# Nanobody variants against a MarR family regulator

The target was a MarR family transcriptional regulator from Enterobacterales.

Target sequence: MITETELNVLKVMAEKDINWNWMNLDRTLSMKRIPGFSNVVNIVNKLASECLVNIEDSGHKSMPYYRVSEKGYRLIKNTDTDNNVP

Starting nanobody, numbered sequentially: EVKLVESGGGLVQPGGSLRLSCAASGFTFSSLGMAWYRQTPGKQRDLVADIDTDGSTSYGDSVKGRFTISRDNTKNTVYLQMNSLKPEDTAVYYCTAFKRRRGVKLITGLSWGQGTQVTVSS

Co-folded model of the target and the binder:
Amino acid sequence: MITETELNVLKVMAEKDINWNWMNLDRTLSMKRIPGFSNVVNIVNKLASECLVNIEDSGHKSMPYYRVSEKGYRLIKNTDTDNNVP
Amino acid sequence: EVKLVESGGGLVQPGGSLRLSCAASGFTFSSLGMAWYRQTPGKQRDLVADIDTDGSTSYGDSVKGRFTISRDNTKNTVYLQMNSLKPEDTAVYYCTAFKRRRGVKLITGLSWGQGTQVTVSS
Repeated sequence: MITETELNVLKVMAEKDINWNWMNLDRTLSMKRIPGFSNVVNIVNKLASECLVNIEDSGHKSMPYYRVSEKGYRLIKNTDTDNNVP
Repeated sequence: EVKLVESGGGLVQPGGSLRLSCAASGFTFSSLGMAWYRQTPGKQRDLVADIDTDGSTSYGDSVKGRFTISRDNTKNTVYLQMNSLKPEDTAVYYCTAFKRRRGVKLITGLSWGQGTQVTVSS
């Protein structure tokens, strides 16, 4: 079970298919004014413990890549709301 | 409980050199990887260099060949030797500690010090 904040982070990651890391994810969350984040590494570790995110080697041991898993995409699809449909 | 203190920054001319230090306390230094990151105003923080417990290193593309990370476990200190400095190296430099767990899950210490300012200007 994940929190609303953790789900919102997962949704942000799913919006773009890029090599996420803690730096670009932290910047993106700040630009979107996502409430409640203070330590993106802890959030991603929780998502990974739920198998919603995969943590992958980047060639830099201090800065791995993050990728939304197949399970993560399914969770987002199942929890989407339709209130943003025109 | 974990404390990291950066030092060695300053003003230097292009082509010059600086050596940054990061003194660590409150943990077993030899069991943790160490890294340098830097940030300019209005930009995201970038990886400069990291060094793991086995001495293996990696560098960001923009600094490779010019910067060298090293560690001294007897002094609980990580260093960044910066040569051939350029104006784009101007940033606040931060150190941090990290530990990898089995399965590549990274647990980083997000204990950042105040950072040390490096300014490269003629």

All structures and binding outcomes were predicted, and none was tested by experiment.

## The base of CDR3

The first round introduced F98G/L110W, with a predicted effect unfavorable for binding. In the starting nanobody, Phe98 lay against target loop residues Lys61 and Ser62, and Leu110 against Val41 on a target helix. The variant could not be placed confidently, so the cost of removing one ring could not be separated from that of adding another.

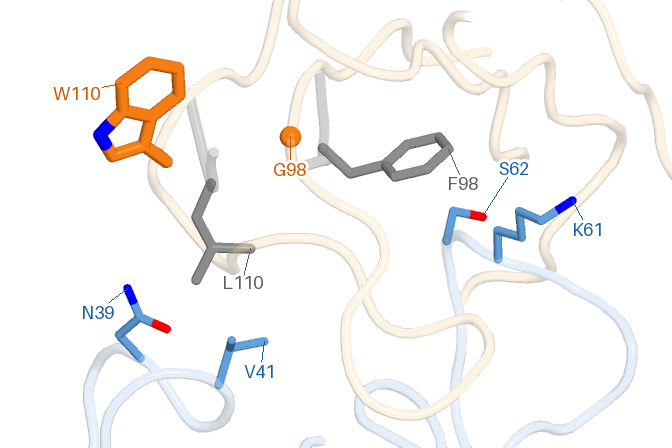
F98G/L110W laid onto the earlier pose near target Val41, Lys61 and Ser62, with old side chains gray, new ones orange and target residues blue. These views use one predicted model apiece and draw its polar contacts as dashes; the description keeps to bonds found in a majority of the models.

Given Y59N/F98L, the variant was expected to fall short of the starting design. Tyr59 of CDR2 had only grazed target His60. No reliable pose emerged, although leucine may have been a poor substitute for the flat ring against target Lys61 and Ser62.

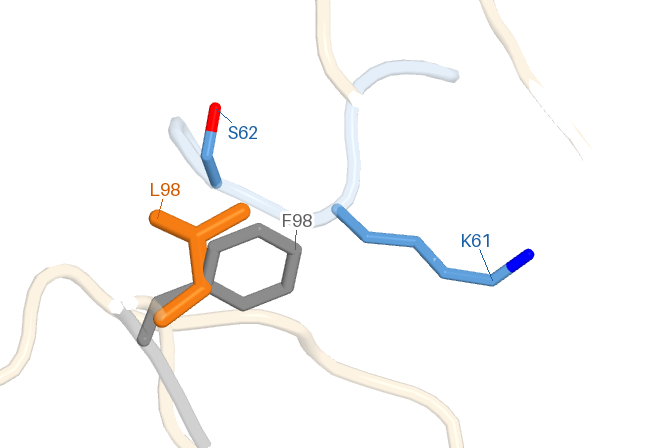
F98L laid onto the earlier pose beside target Lys61 and Ser62.

With F98Y/L106V, predicted affinity stayed about the same, and the starting design was kept. The nanobody adopted a different pose, with Tyr98 on target Met1 and Val106 on target Ile2, so the tie said little about either replacement at the original site.

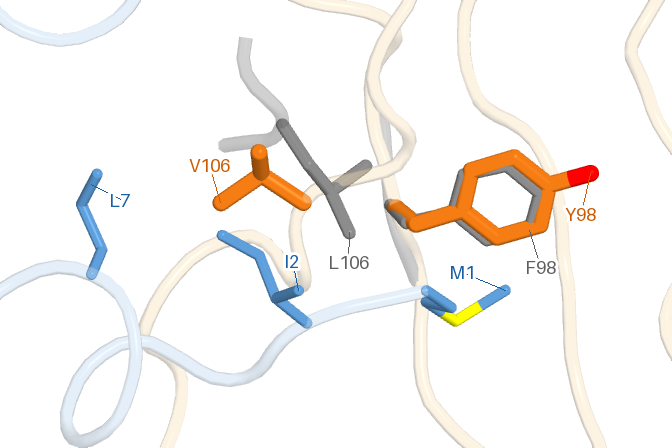
F98Y/L106V near target Met1, Ile2 and Leu7, with the old binder laid onto the new pose.

## CDR3 along the target helix and strand

The V104S/I107L variant was predicted to bind far more avidly and became the best design so far. Ile107 had merely brushed target Asn45, whereas Leu107 hydrogen-bonded to it through the backbone and packed against target Pro64. Ser104 made no lasting contact, while Lys105 gained packing on target Glu56 and Arg100 lost its packing on target Lys61. Leucine, branching farther from the backbone, may have seated the loop better, but neither replacement was tested alone.

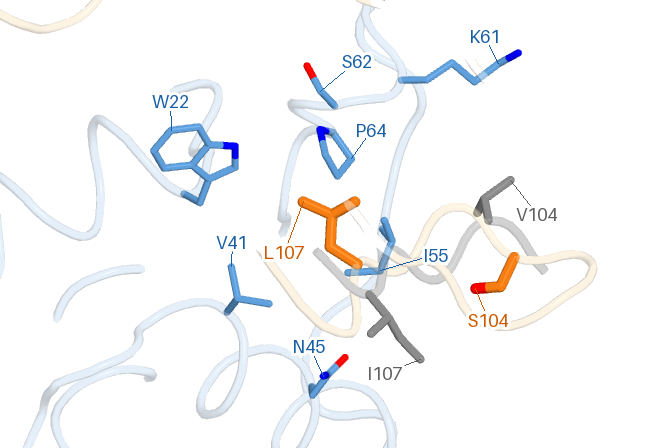
V104S/I107L with target Asn45, Ile55, Ser62 and Pro64.

On adding D50I/L107W, predicted binding deteriorated sharply, and both replacements were dropped. Asp50 of CDR2 had hydrogen-bonded to target Ser62 and to the backbone of target Lys61 and Ser62, which an isoleucine side chain cannot do. Tryptophan may also have crowded the Leu107 site, but no dependable pose showed this.

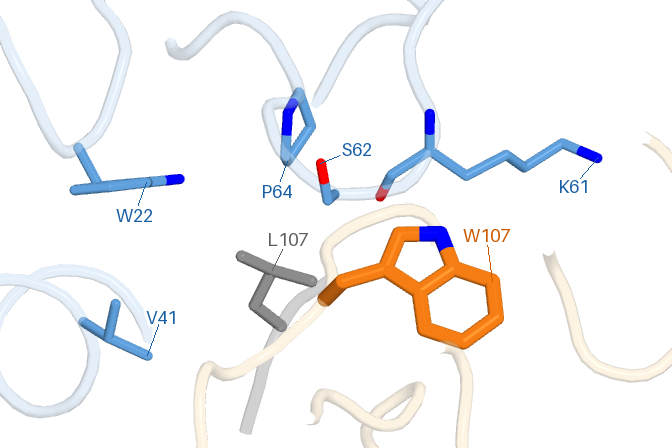
L107W laid onto the earlier pose among target Trp22, Val41, Ser62 and Pro64.

The computed effect of K105G/G109F was favorable, making this the best design so far. Gly109 had scarcely reached target Val41, whereas Phe109 packed against target Trp22, Val41 and Ser62, and neighboring Leu110 left the first two. Gly105 gave up the lysine's packing along target Ile55 to Asp57. Tyr37 and Arg100 gained hydrogen bonds to the target loop's backbone, while Ser56 lost one to target Lys61. Covering a largely nonpolar patch with a ring plausibly outweighed the losses.

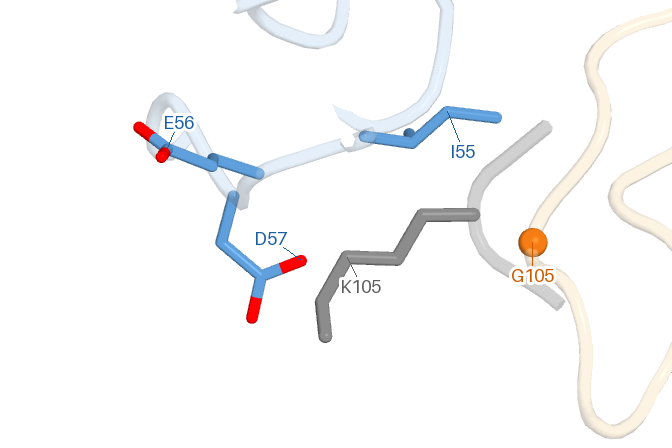
K105G beside target Ile55, Glu56 and Asp57.

Given S104R/F109Q, the next variant was expected to fall far short of this design. Gln109 kept no steady hold on the target, and Arg104 only skimmed target Ala48 and Ile55. Leu110 returned to target Trp22, but Arg100 lost its backbone partner at target Lys61. A flexible amide seemed ill suited to the patch that phenylalanine had covered.

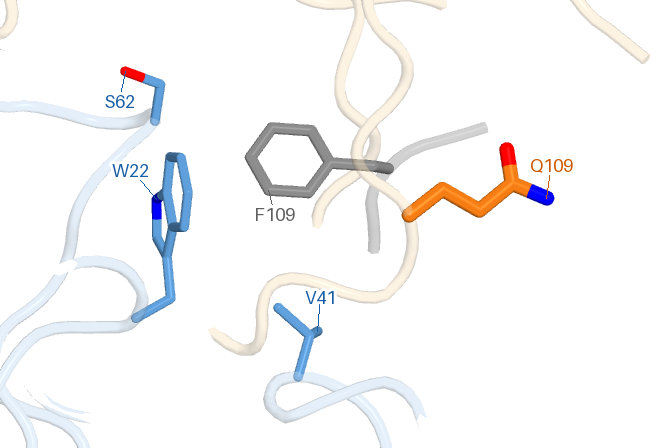
F109Q with target Trp22, Val41 and Ser62.

## CDR2 and CDR3 around the target loop

With S58Y/S104T, predicted affinity was greatly diminished relative to the best design so far. Ser58 of CDR2 had packed against target His60 and hydrogen-bonded both to it and to the backbone of target Gly59, whereas Ser104 had made little contact. The variant's pose was uncertain, but tyrosine probably held its hydroxyl too far out to reproduce those bonds.

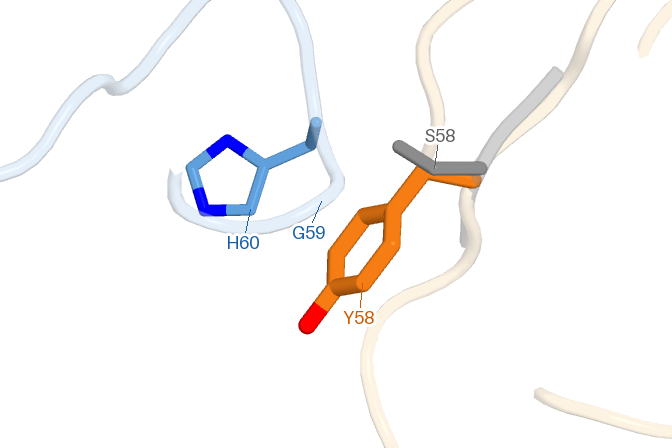
S58Y beside target Gly59 and His60.

The S58K/L107Y variant was predicted to bind far less avidly than the best design so far. No convincing pose was found. Both replacements enlarged residues that met the target loop, Ser58 at His60 and Leu107 at Ser62 and Pro64, so crowding was a possible cause.

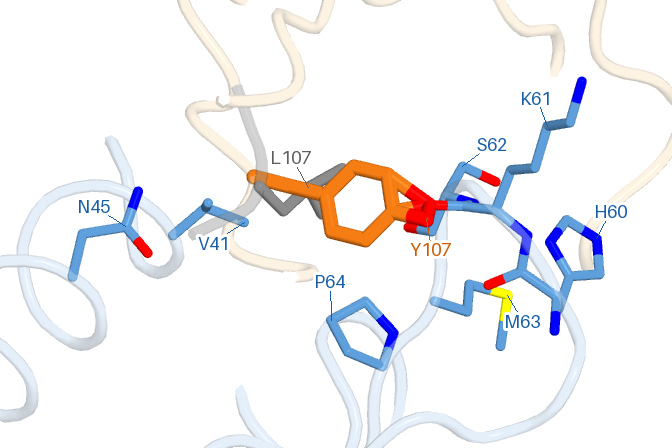
L107Y with target Val41, Asn45 and His60 to Pro64.

For R100F/L107W, modelled binding deteriorated markedly. Arg100 of CDR3 had hydrogen-bonded to the backbone of target Lys61 and rested on target Pro64, and Phe100 did neither. Trp107 kept leucine's contacts and added target Trp22, Val41 and the Lys61 backbone, yet Asp52 lost its salt bridge to target Lys61 and Leu106 its packing on target Ile55. The local gains apparently did not offset losses elsewhere.

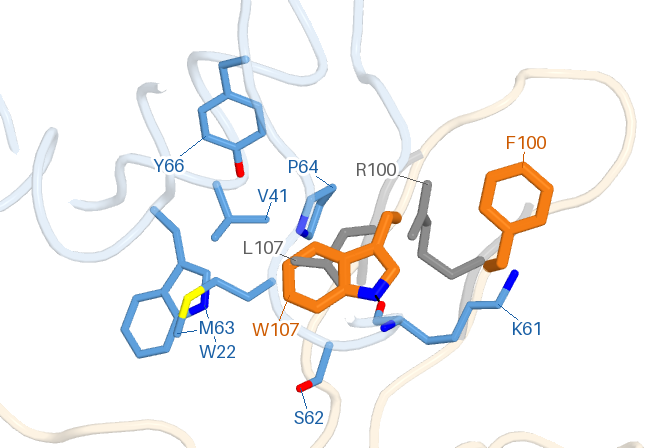
R100F/L107W with target Trp22, Val41, Lys61 and Pro64.

The predicted effect of S58Q/G105F was strongly unfavorable. Gln58 still lay against target His60 but formed neither of serine's hydrogen bonds. Phe105 reached target Glu56 and Asp57, while the Asp52 salt bridge and the bonds from Tyr37 and Arg100 to the target backbone disappeared. Added packing seemed a poor exchange for this polar network.

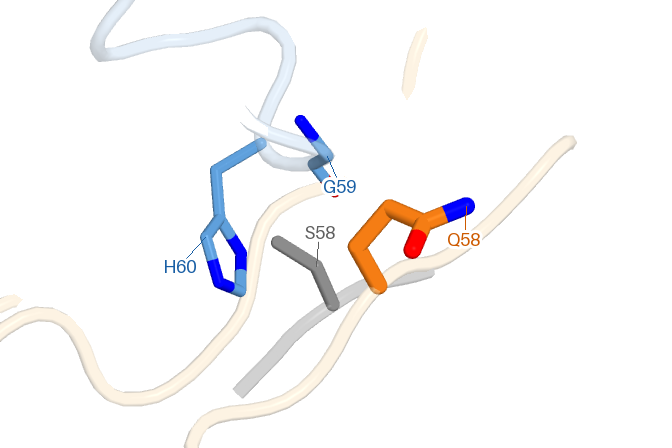
S58Q beside target Gly59 and His60.

Given S58F/S104R, the variant was expected to fall well short of the best design so far. Phe58 touched target His60 without hydrogen bonding, and Arg104 made only glancing contacts. Framework Leu47 left target His60 and Asp50 lost its bond to the target Lys61 backbone, suggesting a disturbed fit around the loop.

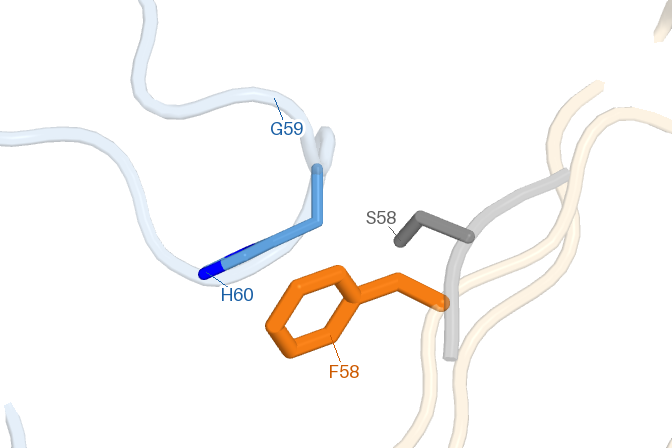
S58F beside target Gly59 and His60.

With S58R/T108N, computed affinity dropped steeply. Thr108 of CDR3 had been only marginally in contact with target Asn45. Arginine can donate hydrogen bonds but may have been too long for serine's place, an inference that no trustworthy pose was available to check.

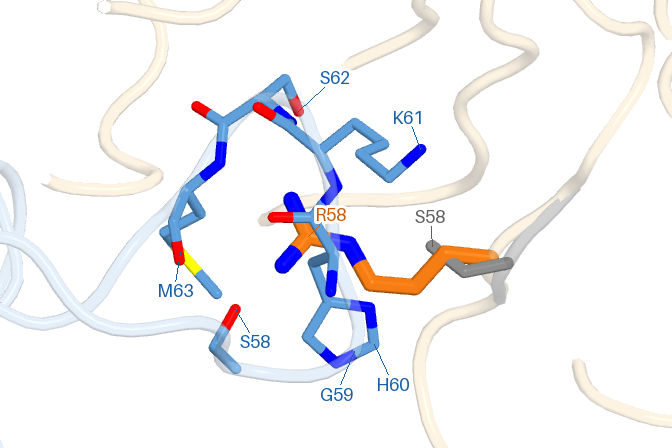
Binder S58R laid onto the earlier pose near target Gly59 to Met63.

The S58H/F98Y variant was predicted to bind much less avidly than the best design so far. Its placement was unresolved, leaving no contacts to explain the result. Histidine, although polar, may have been too bulky to bridge target Gly59 and His60 as serine had.

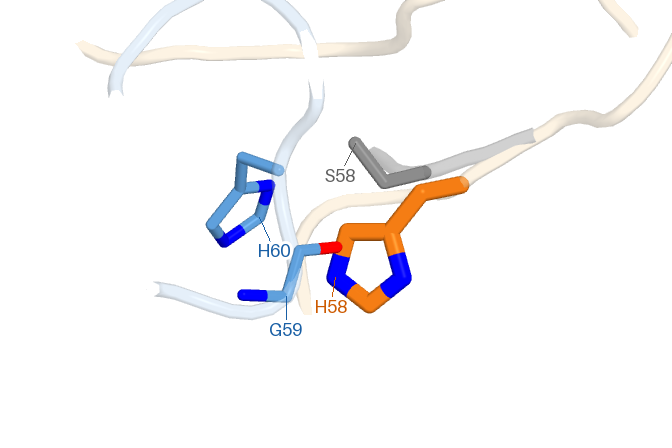
S58H beside target Gly59 and His60.

For F98N/L107I, predicted binding worsened greatly. Ile107 preserved leucine's contacts, but Asn98 barely reached target Ser62 and no longer packed on target Lys61. Arg100 lost its backbone hydrogen bond and its contact with target Pro64, settling close to that lysine's like charge. Lost ring packing and repulsion may both have contributed.

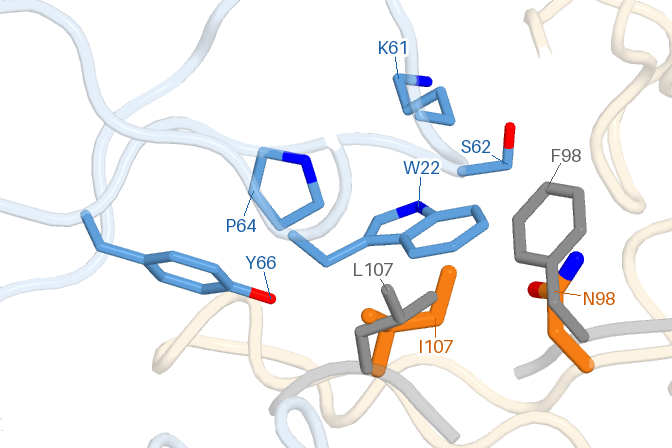
F98N/L107I with target Trp22, Lys61, Ser62 and Pro64.

The modelled effect of S58L/L106N was strongly unfavorable. The pair removed the hydroxyl facing target Gly59 and His60 and put a polar amide where Leu106 had packed on target Asn45 and Ile55. Without a credible pose, neither could be singled out.

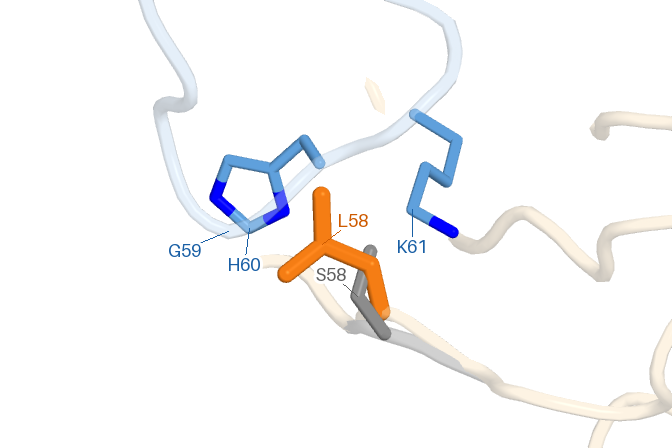
S58L laid onto the earlier pose near target Gly59, His60 and Lys61.

Given F98Y/L106P, the variant was expected roughly to equal the best design so far, and it was not carried forward. Tyr98 packed on target Lys61 and Ser62 as phenylalanine had, suggesting that either ring suited the site. Pro106 retained target Ile55 but not Asn45. The Gly103 backbone gained a hydrogen bond to target Lys61, perhaps balancing the loss of the Asp52 salt bridge.

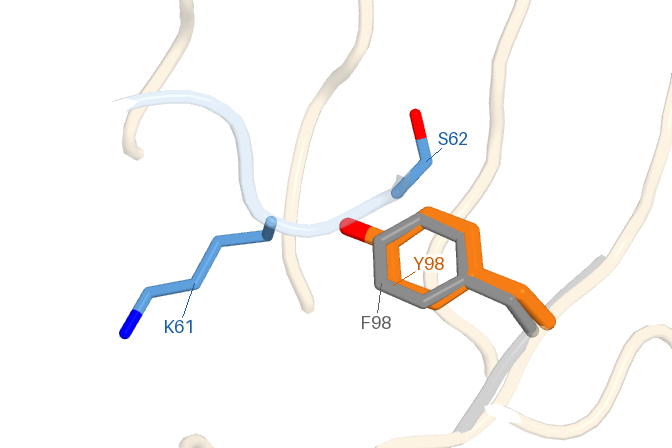
F98Y beside target Lys61 and Ser62.

With S58F/F98Y, predicted affinity was greatly diminished, and no pose could be assigned with confidence. Because Tyr98 had been tolerated in the previous round, the loss of serine's hydrogen bonds to target Gly59 and His60 was the likelier cause.

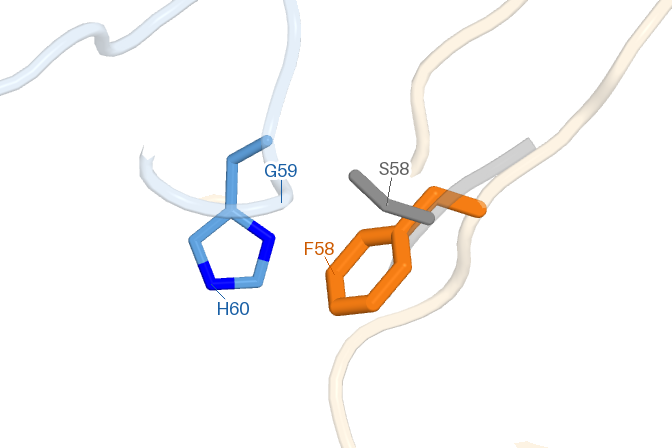
S58F with target Gly59 and His60.

The S58Y/Y59L variant was predicted to bind far less avidly than the best design so far. It lacked a reliable pose. Tyr59 had hardly met target His60, so a bulky ring in place of Ser58 was again suspect, although a structural role for Tyr59 could not be excluded.

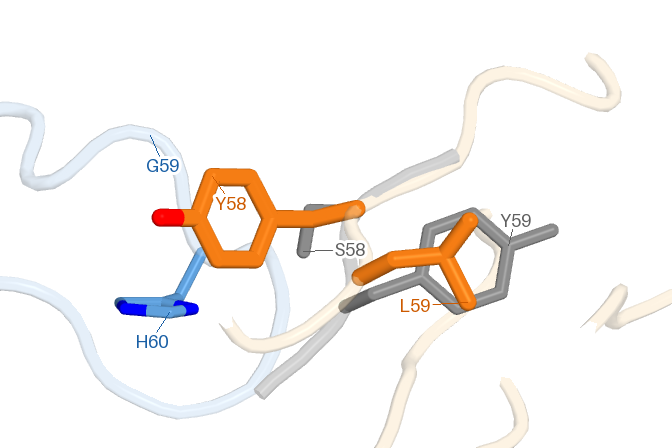
S58Y/Y59L beside target Gly59 and His60.

## The assembled interface

The best design overall carried V104S/K105G/I107L/G109F. It was predicted to bind far better than the start, with moderate confidence in the modelled interface.

Final sequence: EVKLVESGGGLVQPGGSLRLSCAASGFTFSSLGMAWYRQTPGKQRDLVADIDTDGSTSYGDSVKGRFTISRDNTKNTVYLQMNSLKPEDTAVYYCTAFKRRRGSGLLTFLSWGQGTQVTVSS

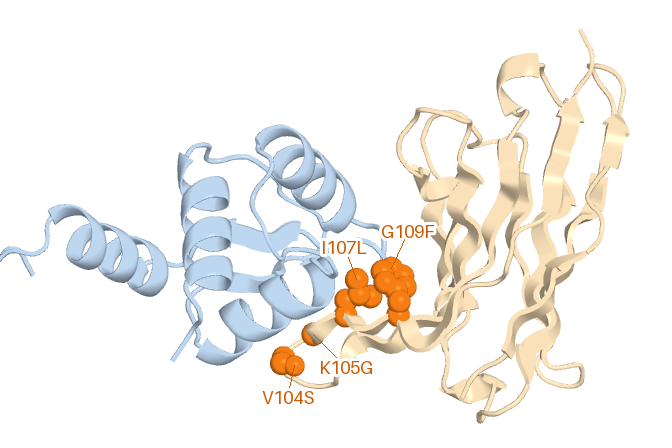
The final complex, with the target pale blue, the binder pale orange and side chains differing from the start as orange spheres.

The predictions favored a binder that held the target loop from Gly59 to Pro64 with short polar side chains: Asp50 and Ser58 for hydrogen bonds and Asp52 for a salt bridge, supported by Arg100 bonding to the target backbone. They also favored phenylalanine or tyrosine at binder position 98, leucine at 107 against target Pro64, and phenylalanine at 109 over target Trp22 and Val41. Framework Tyr37, Leu47 and Trp112 supplied further packing, while small residues sufficed at 104 and 105.

Because replacements came in pairs, these preferences remained inferences. The most consistent warning was against enlarging Ser58, since every variant that did so was predicted to bind far worse. The predictions also disfavored variants with a nonaromatic residue at 98, a large aromatic at 107, glutamine at 109, or a hydrophobic residue in place of Asp50 or Arg100.